# Designing a minibinder against a bacterial pyrophosphokinase

The starting design was an 83-residue minibinder that rested its second and third helices, and the loop between them, against a helix and a neighboring strand of its target. That target was 2-amino-4-hydroxy-6-hydroxymethyldihydropteridine pyrophosphokinase, an enzyme of bacterial folate synthesis.

Target sequence: MNTWIGLGSNLGNSRSLIVSALAELGIHPGIRVVRCSAMYRTSPWGVSEQPDFLNAVAELETTLSAQDTLTVLLKAESALGRTRKERRWGPRNIDIDLLLYGSEIYVLPELRVPHPRMHRRRFVLIPLAELEPDLVIPGRGTVAGCLRRLDRESSRDKHDVIEKLGP

Starting binder sequence: MDEEEEEELRRRIRRLIKENNLSPEEVKELEKELEEAARQFREIMKFFSDEKDLRAVYRAKRRKMLQIVRAAIERAKRRRRRQ

Computed backbone of the complex, before any changes:
Amino acid sequence: MNTWIGLGSNLGNSRSLIVSALAELGIHPGIRVVRCSAMYRTSPWGVSEQPDFLNAVAELETTLSAQDTLTVLLKAESALGRTRKERRWGPRNIDIDLLLYGSEIYVLPELRVPHPRMHRRRFVLIPLAELEPDLVIPGRGTVAGCLRRLDRESSRDKHDVIEKLGP
Amino acid sequence: MDEEEEEELRRRIRRLIKENNLSPEEVKELEKELEEAARQFREIMKFFSDEKDLRAVYRAKRRKMLQIVRAAIERAKRRRRRQ
């Protein structure tokens, strides 16, 4: 089953956390990493004083159910997101979202696929468009289509700056 | 640095095998599991070129390899308890 995930972190070691998450997922016996996007930095309102907010997306192939796939993502998130209060290097915090599970739709309290907000999140859609602009979000159209819709709807206020980072 | 870290990992794995008296068949099974994990990490490494990124992948590799060895040791201990 082809599936898509989002990875995000807003801490000082955010790139390292995202890479570690992809490595942890890619060695799971039921999961293969097919493609991963570049890292993207989001600067709300273009302000440089904020911590790096980094996002990436990945295409996976999974032999697991949607629920079991989500469980694996949550375990990776927990293992990497530990906070060390007595050390001032900052907490380790990463978010790993299940975006799509093939073309299937799940609307359960603990399992919502397609991710309910992905079609309105530029920090998800822009990296997805890098890999697969014609990817269909069930009920929402293509990734490219969702981006065009956001451009029309947000013409009054476009303050977030999203920058693709080099390899 | 990677060469030294790889050699240290190999030495640690060899020591764990010896200390826990894994049979030749158990060692063969373990080596097959370790080789498959190594293959998966080589595939993951293809997505990254920055030294910090590759170091993060290596840390994940080390954790997984030792987890595989510990699982093999636990299987061997269960077999011995059953006689």

All structures and binding effects described here, however plausible, were computed rather than measured.

On the binder's second helix, Q40 and F41 leaned on target I27, I44 sat against target A23, G26 and V33, and F47 lay along the target strand from V33 to C36. From the binder's loop, F48 reached target V19 and L22. The third helix followed the target helix, with binder A56, V57 and K64 meeting V19, A23 and I27, respectively. Salt bridges joined binder D53 to target R15 and binder R63 to target E24.

Each variant was built on the best design so far, called the template.

1. F47E/R63H replaced the binder's aromatic ring on target V33 through C36, along with the arginine paired with target E24. Against the template, this variant lost heavily on predicted affinity. No reliable pose emerged. Putting a charge against the strand and giving up a salt bridge could both have been costly, but their effects could not be separated.

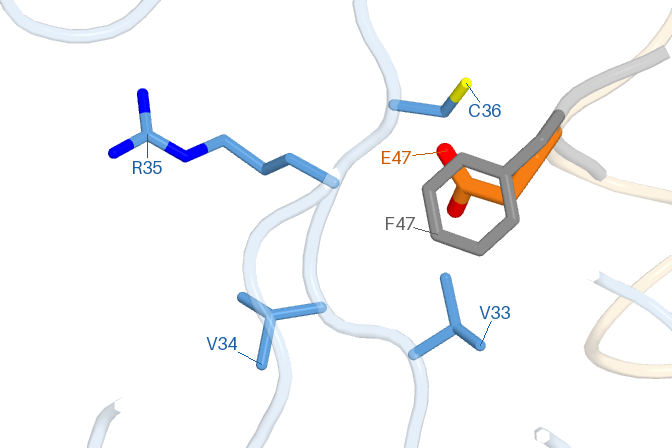
Binder mutation F47E beside target V33, V34, R35 and C36, with the old side chain in gray, the new one in orange and target residues in blue. Each close-up shows one of several predicted models, with close polar atoms joined by dashes; a bond that most other predictions lack is treated as absent in the text.

2. A60D put an acid on the binder's third helix, where alanine had only grazed target A23 and E24. In our computational screen, A60D was predicted to weaken binding sharply. The binder could not be placed with confidence. Aspartate probably had little room or water around it there, and E24 may have repelled it.

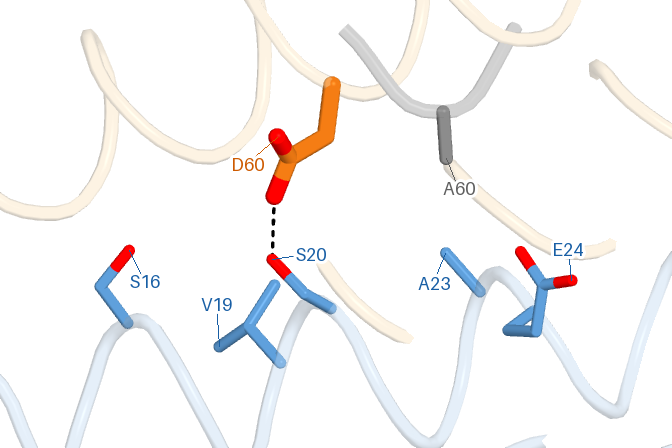
Binder mutation A60D with target S16, V19, S20, A23 and E24.

3. K64I exchanged a third-helix lysine resting on target I27 for a branched hydrophobic residue. The change was roughly neutral for modeled binding and was not kept. Isoleucine touched target E24 as well as I27, while binder V57 lost contact with target A23. In this pose, the lysine's hydrocarbon stem may have mattered more than its charge.

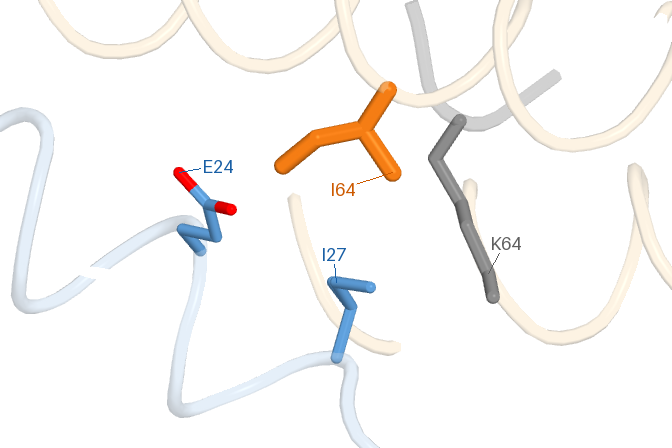
Binder mutation K64I with target E24 and I27.

4. I44F enlarged the second-helix residue nestled against target A23, G26 and V33. For binding to the target, I44F was predicted to be harmful. There was no dependable pose to inspect, but the ring may have fitted poorly where the target's helix and strand met.

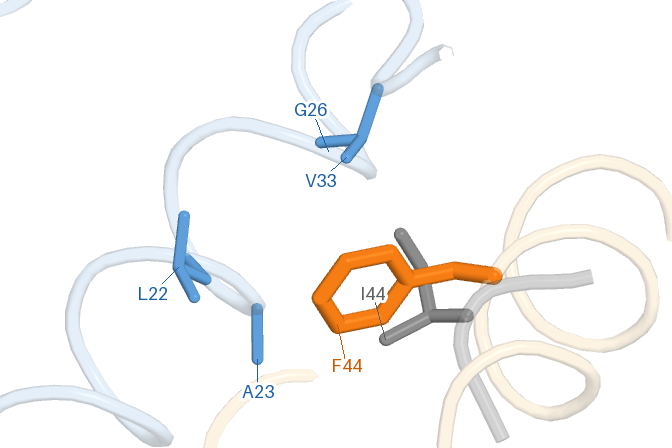
Binder mutation I44F with target L22, A23, G26 and V33.

5. F41D swapped a second-helix ring lying on target I27 for a short acid. As a result of F41D, computed affinity fell steeply. The pose became uncertain. A likely explanation was that a carboxylate, which is costly to strip of water, made a poor partner for the oily I27.

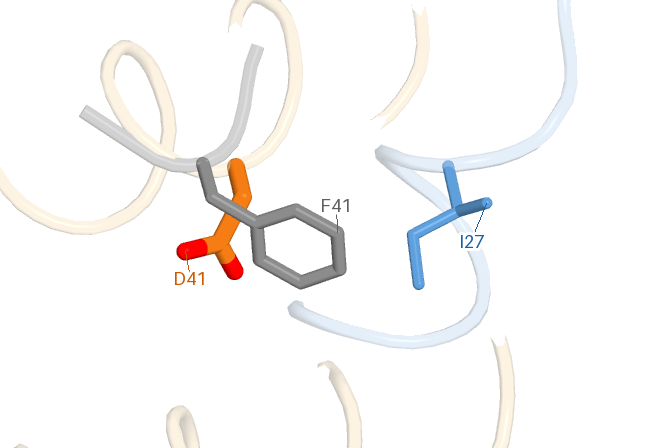
Binder mutation F41D next to target I27.

6. V57I/K64D altered two third-helix residues, the valine against target A23 and the lysine against target I27. The predicted effect on binding was strongly negative, and no convincing pose was found. Since isoleucine had been tolerated at binder position 64, losing the positive charge seemed an insufficient explanation. An acid beside I27, extra bulk at binder position 57, or both may have been responsible.

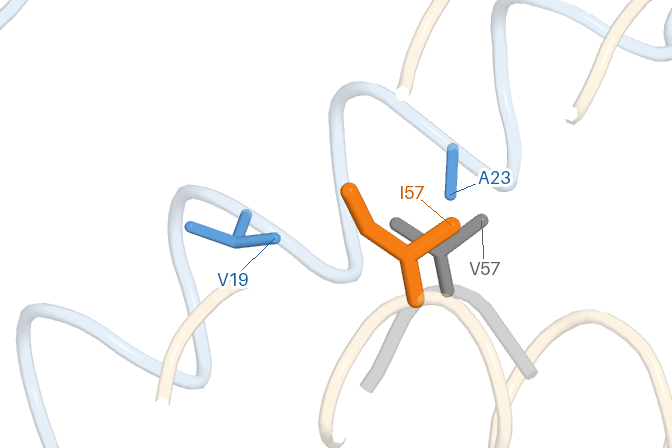
Binder mutation V57I with target V19 and A23.

7. F41L/V57M shrank the binder's ring on target I27 to leucine and lengthened its side chain on target A23. This variant lost to the template on predicted affinity, and its placement was unresolved. Both residues stayed hydrophobic, which suggested that shape mattered at one or both sites.

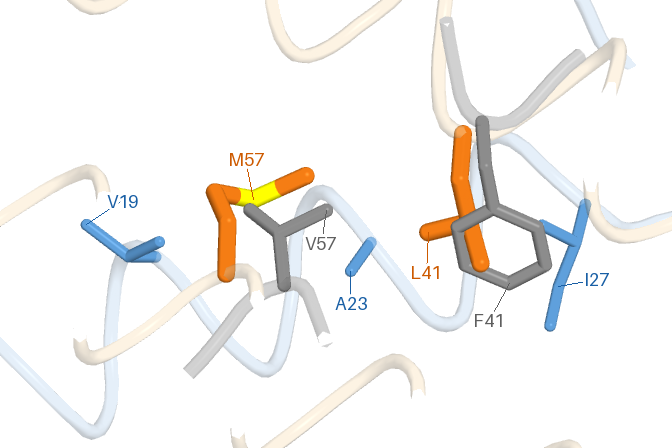
Binder mutations V57M and F41L with target V19, A23 and I27.

8. Q40H/V57L changed the binder's glutamine on target I27 and its valine on target A23. In our screen, the pair was predicted to weaken binding, with no trustworthy contacts to examine. Every variant that enlarged binder V57 had fared worse, hinting at limited space, although each also carried a second mutation.

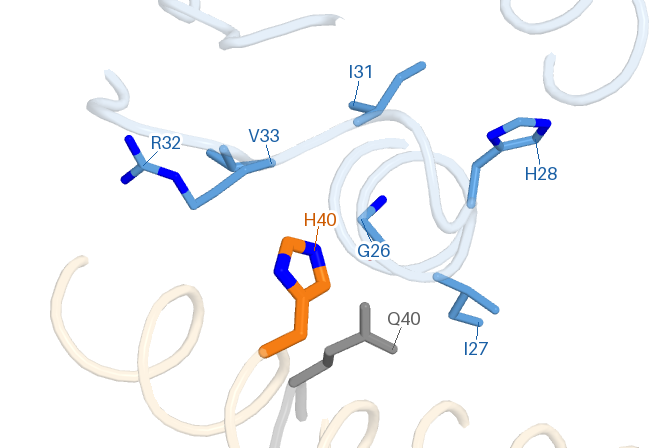
Binder mutation Q40H with target G26, I27, H28, I31, R32 and V33.

9. F47Q put a neutral amide in place of the binder's ring along target V33 through C36. The change helped predicted binding greatly, and this variant became the template. Q47 hydrogen-bonded to the backbone of target C36 and A38 and lay against C36 and S37, while its own backbone bonded to target R15. The pose shifted: binder Q40 and F41 left target I27, binder I44 left target A23, and Q40 settled against target G26 and R32, bonding to the G26 backbone. Glutamine can both donate and accept hydrogen bonds, which probably suited the exposed backbone at the strand's end. The glutamate tried earlier could only accept them, though it had come with R63H.

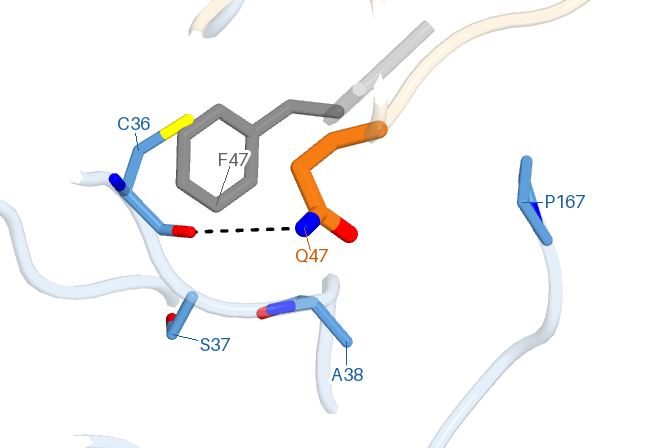
Binder mutation F47Q with target C36, S37, A38 and P167, the old binder overlaid on the new pose.

10. K52E reversed the charge of a third-helix residue that only brushed target S16. For modeled binding, K52E was very harmful. Glutamate found no lasting partner, and binder D53 stopped packing against S16. These small contact changes did not explain so large a loss, although crowding another acid near binder D50 and D53 may have contributed.

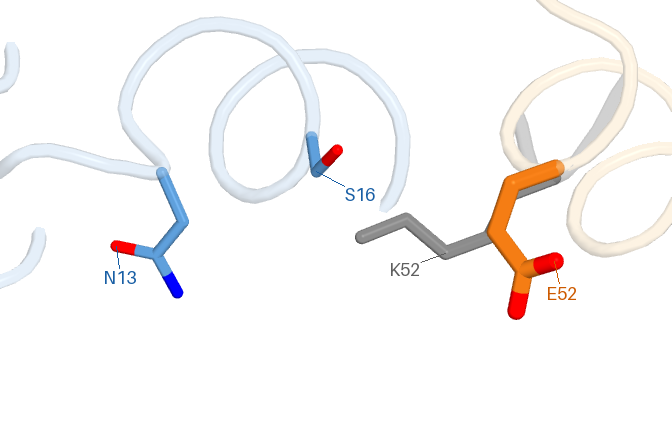
Binder mutation K52E with target N13 and S16.

11. E43M replaced a second-helix glutamate that skimmed target V34, R35 and C36. With E43M, predicted affinity held about steady, and the template stayed. Methionine lay against target V33, V34 and R35, but binder Q47 lost its hydrogen bonds to target R15, C36 and A38. The added packing and the lost bonds may have canceled out.

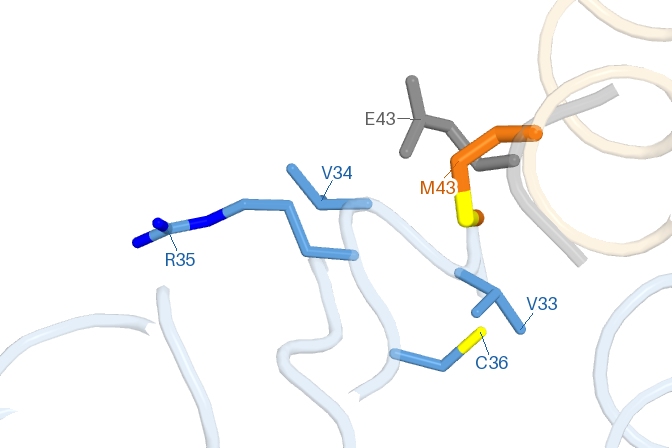
Binder mutation E43M with target V33, V34, R35 and C36.

12. I44L moved the branch point of the binder side chain that now touched target L22 and V33. Its computed effect on binding was strongly negative, and the pose was unreliable. Leucine is as large and about as oily as isoleucine, so this result, together with I44F, suggested a need for isoleucine's particular shape.

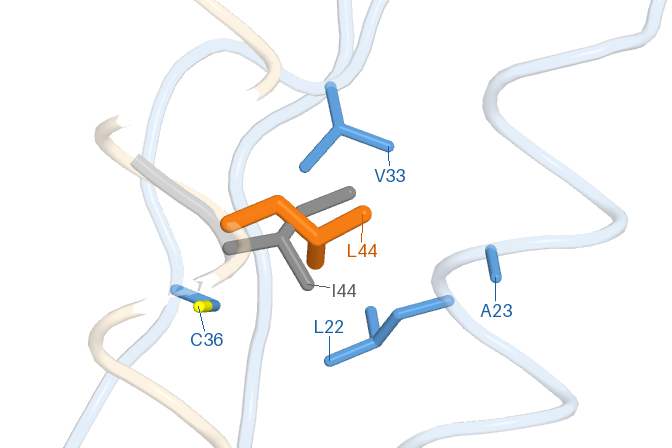
Binder mutation I44L with target L22, A23, V33 and C36, the variant overlaid on the earlier design's pose.

13. F41Y/A56I added a hydroxyl to the binder's ring on target G26 and enlarged a third-helix alanine that now lacked a consistent contact. Against the template, this variant won on predicted affinity, and both mutations were carried forward. Y41 touched target A23 and hydrogen-bonded to the backbone of A23 and I27, while I56 covered target V19 and S20. Binder D53 lost its packing on target S16, and binder K64 its bond to the target H28 backbone. The gain could have come from the new hydrogen bonds, from fuller coverage of V19, or from both.

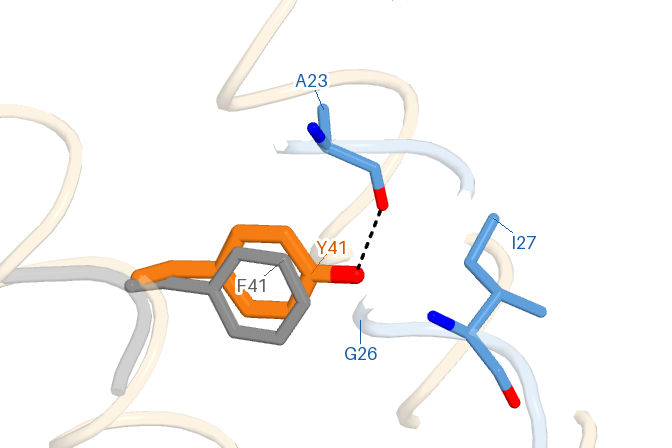
Binder mutation F41Y with target A23, G26 and I27.

14. D53S removed the charge from a third-helix residue that hydrogen-bonded to target S16 and touched V19. Our screen predicted that D53S would strengthen binding, so it joined the template. Serine kept only the V19 contact. Elsewhere, binder F48 gained target I18 and L22, binder E43 gained target V34, and binder Y41 lost its bond to the target I27 backbone. A smaller, neutral residue may have let the nearby loop settle more closely onto the target's hydrophobic surface.

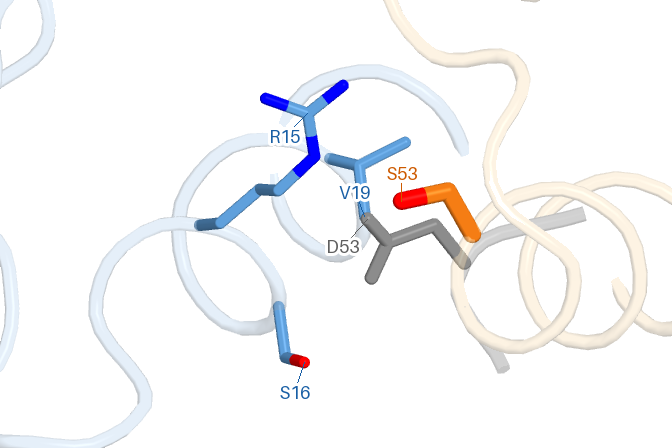
Binder mutation D53S with target R15, S16 and V19.

15. K64R/Q67V changed two third-helix residues that hydrogen-bonded to the backbone of target I27, with the lysine also packing against that residue. The double change hurt predicted binding badly. R64 bonded to the backbone of target G26, H28 and I31, and V67 touched target P29. Binder Q40 gained a bond to target R32 but lost its packing on G26 and its bonds to the G26 and V33 backbone. Arginine may have displaced Q40, although the loss of Q67's bond could also have mattered.

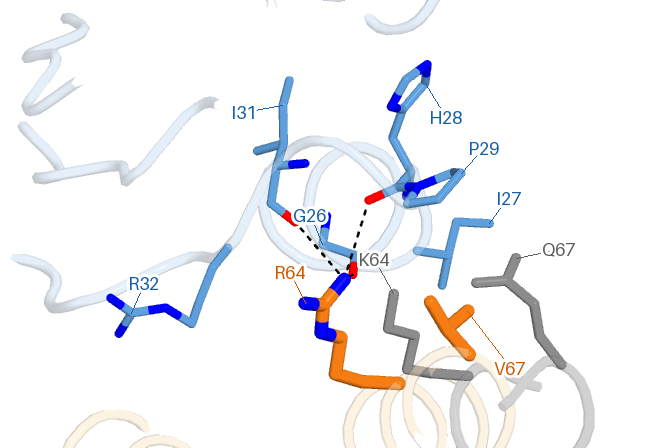
Binder mutations K64R and Q67V with target G26, I27, H28, P29, I31 and R32.

16. F48L trimmed the binder's loop residue that lay among target R15, I18, V19, L22 and M39. For binding to the target, F48L was computed to be harmful. Leucine reached only V19, and binder D50 lost its salt bridge to target R15, though binder Y41 regained its bond to the target I27 backbone. The broad ring apparently filled this patch in a way leucine could not.

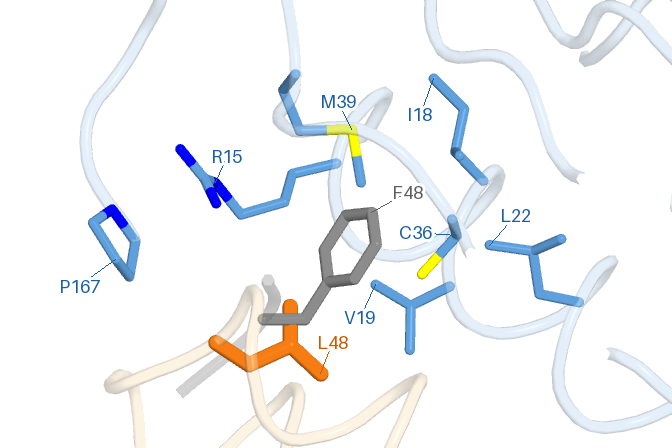
Binder mutation F48L with target R15, I18, V19, L22, C36, M39 and P167.

17. S49D placed an acid in the binder's loop, where serine touched target P167. After S49D, predicted affinity held roughly level, and the mutation was not adopted. Aspartate kept the P167 contact, while binder E43 lost target V34 and binder F48 lost target R15 and I18. Those particular contacts may have contributed little, or their loss was offset in a way the pose did not reveal.

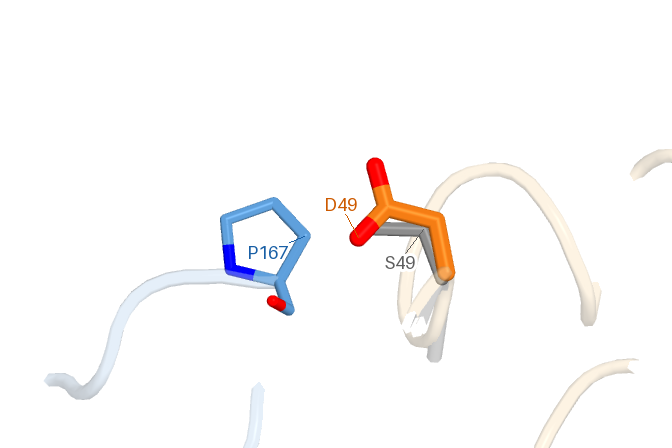
Binder mutation S49D next to target P167.

The best design was variant 14, which carried F41Y/F47Q/D53S/A56I and was predicted to bind far better than the starting design, with a confidently modeled interface.

Final binder sequence: MDEEEEEELRRRIRRLIKENNLSPEEVKELEKELEEAARQYREIMKQFSDEKSLRIVYRAKRRKMLQIVRAAIERAKRRRRRQ

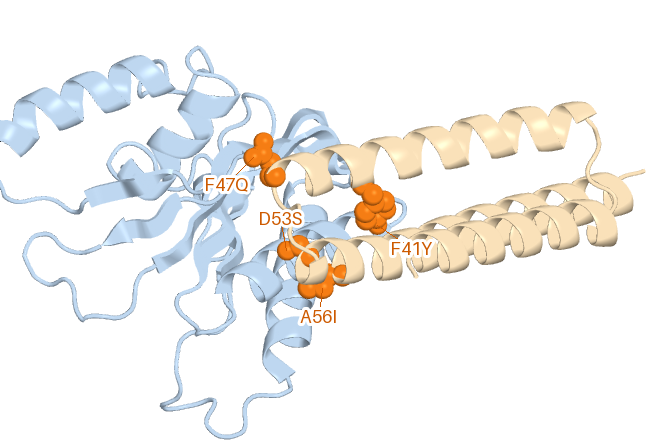
The whole final complex, with the target in pale blue, the binder in pale orange and side chains that differ from the start as orange spheres.

What did this target want from a binder? The predictions favored neutral polar side chains that could reach its exposed backbone. The clearest case was glutamine at binder position 47, bonding to target C36 and A38. Binder Q40 did similar work at target G26 and V33, as did binder Y41 at target A23, while binder Q67 joined the charged K64 at the backbone of target I27.

Between those bonds, the predictions favored closely fitted hydrophobic residues on the binder: isoleucine at 44 against target L22 and V33, phenylalanine at 48 across the patch around target V19, L22 and M39, and alanine rather than aspartate at 60. Binder I56 also covered V19, though its benefit was seen only together with Y41. Nearby on the binder, serine was preferred to aspartate at 53 and lysine to glutamate at 52. Salt bridges from binder D50 and R63 to target R15 and E24 flanked this core.

The predictions argued against acids at binder positions 41, 52 and 60, against leucine or phenylalanine at 44, and against shrinking F48 to leucine. Acids at 47 and 64, larger residues at 57 and K64R/Q67V also fared poorly, though these were tested only as double mutations. Extra contacts alone did not ensure better predicted binding, particularly when they came at the expense of existing hydrogen bonds to the target's backbone.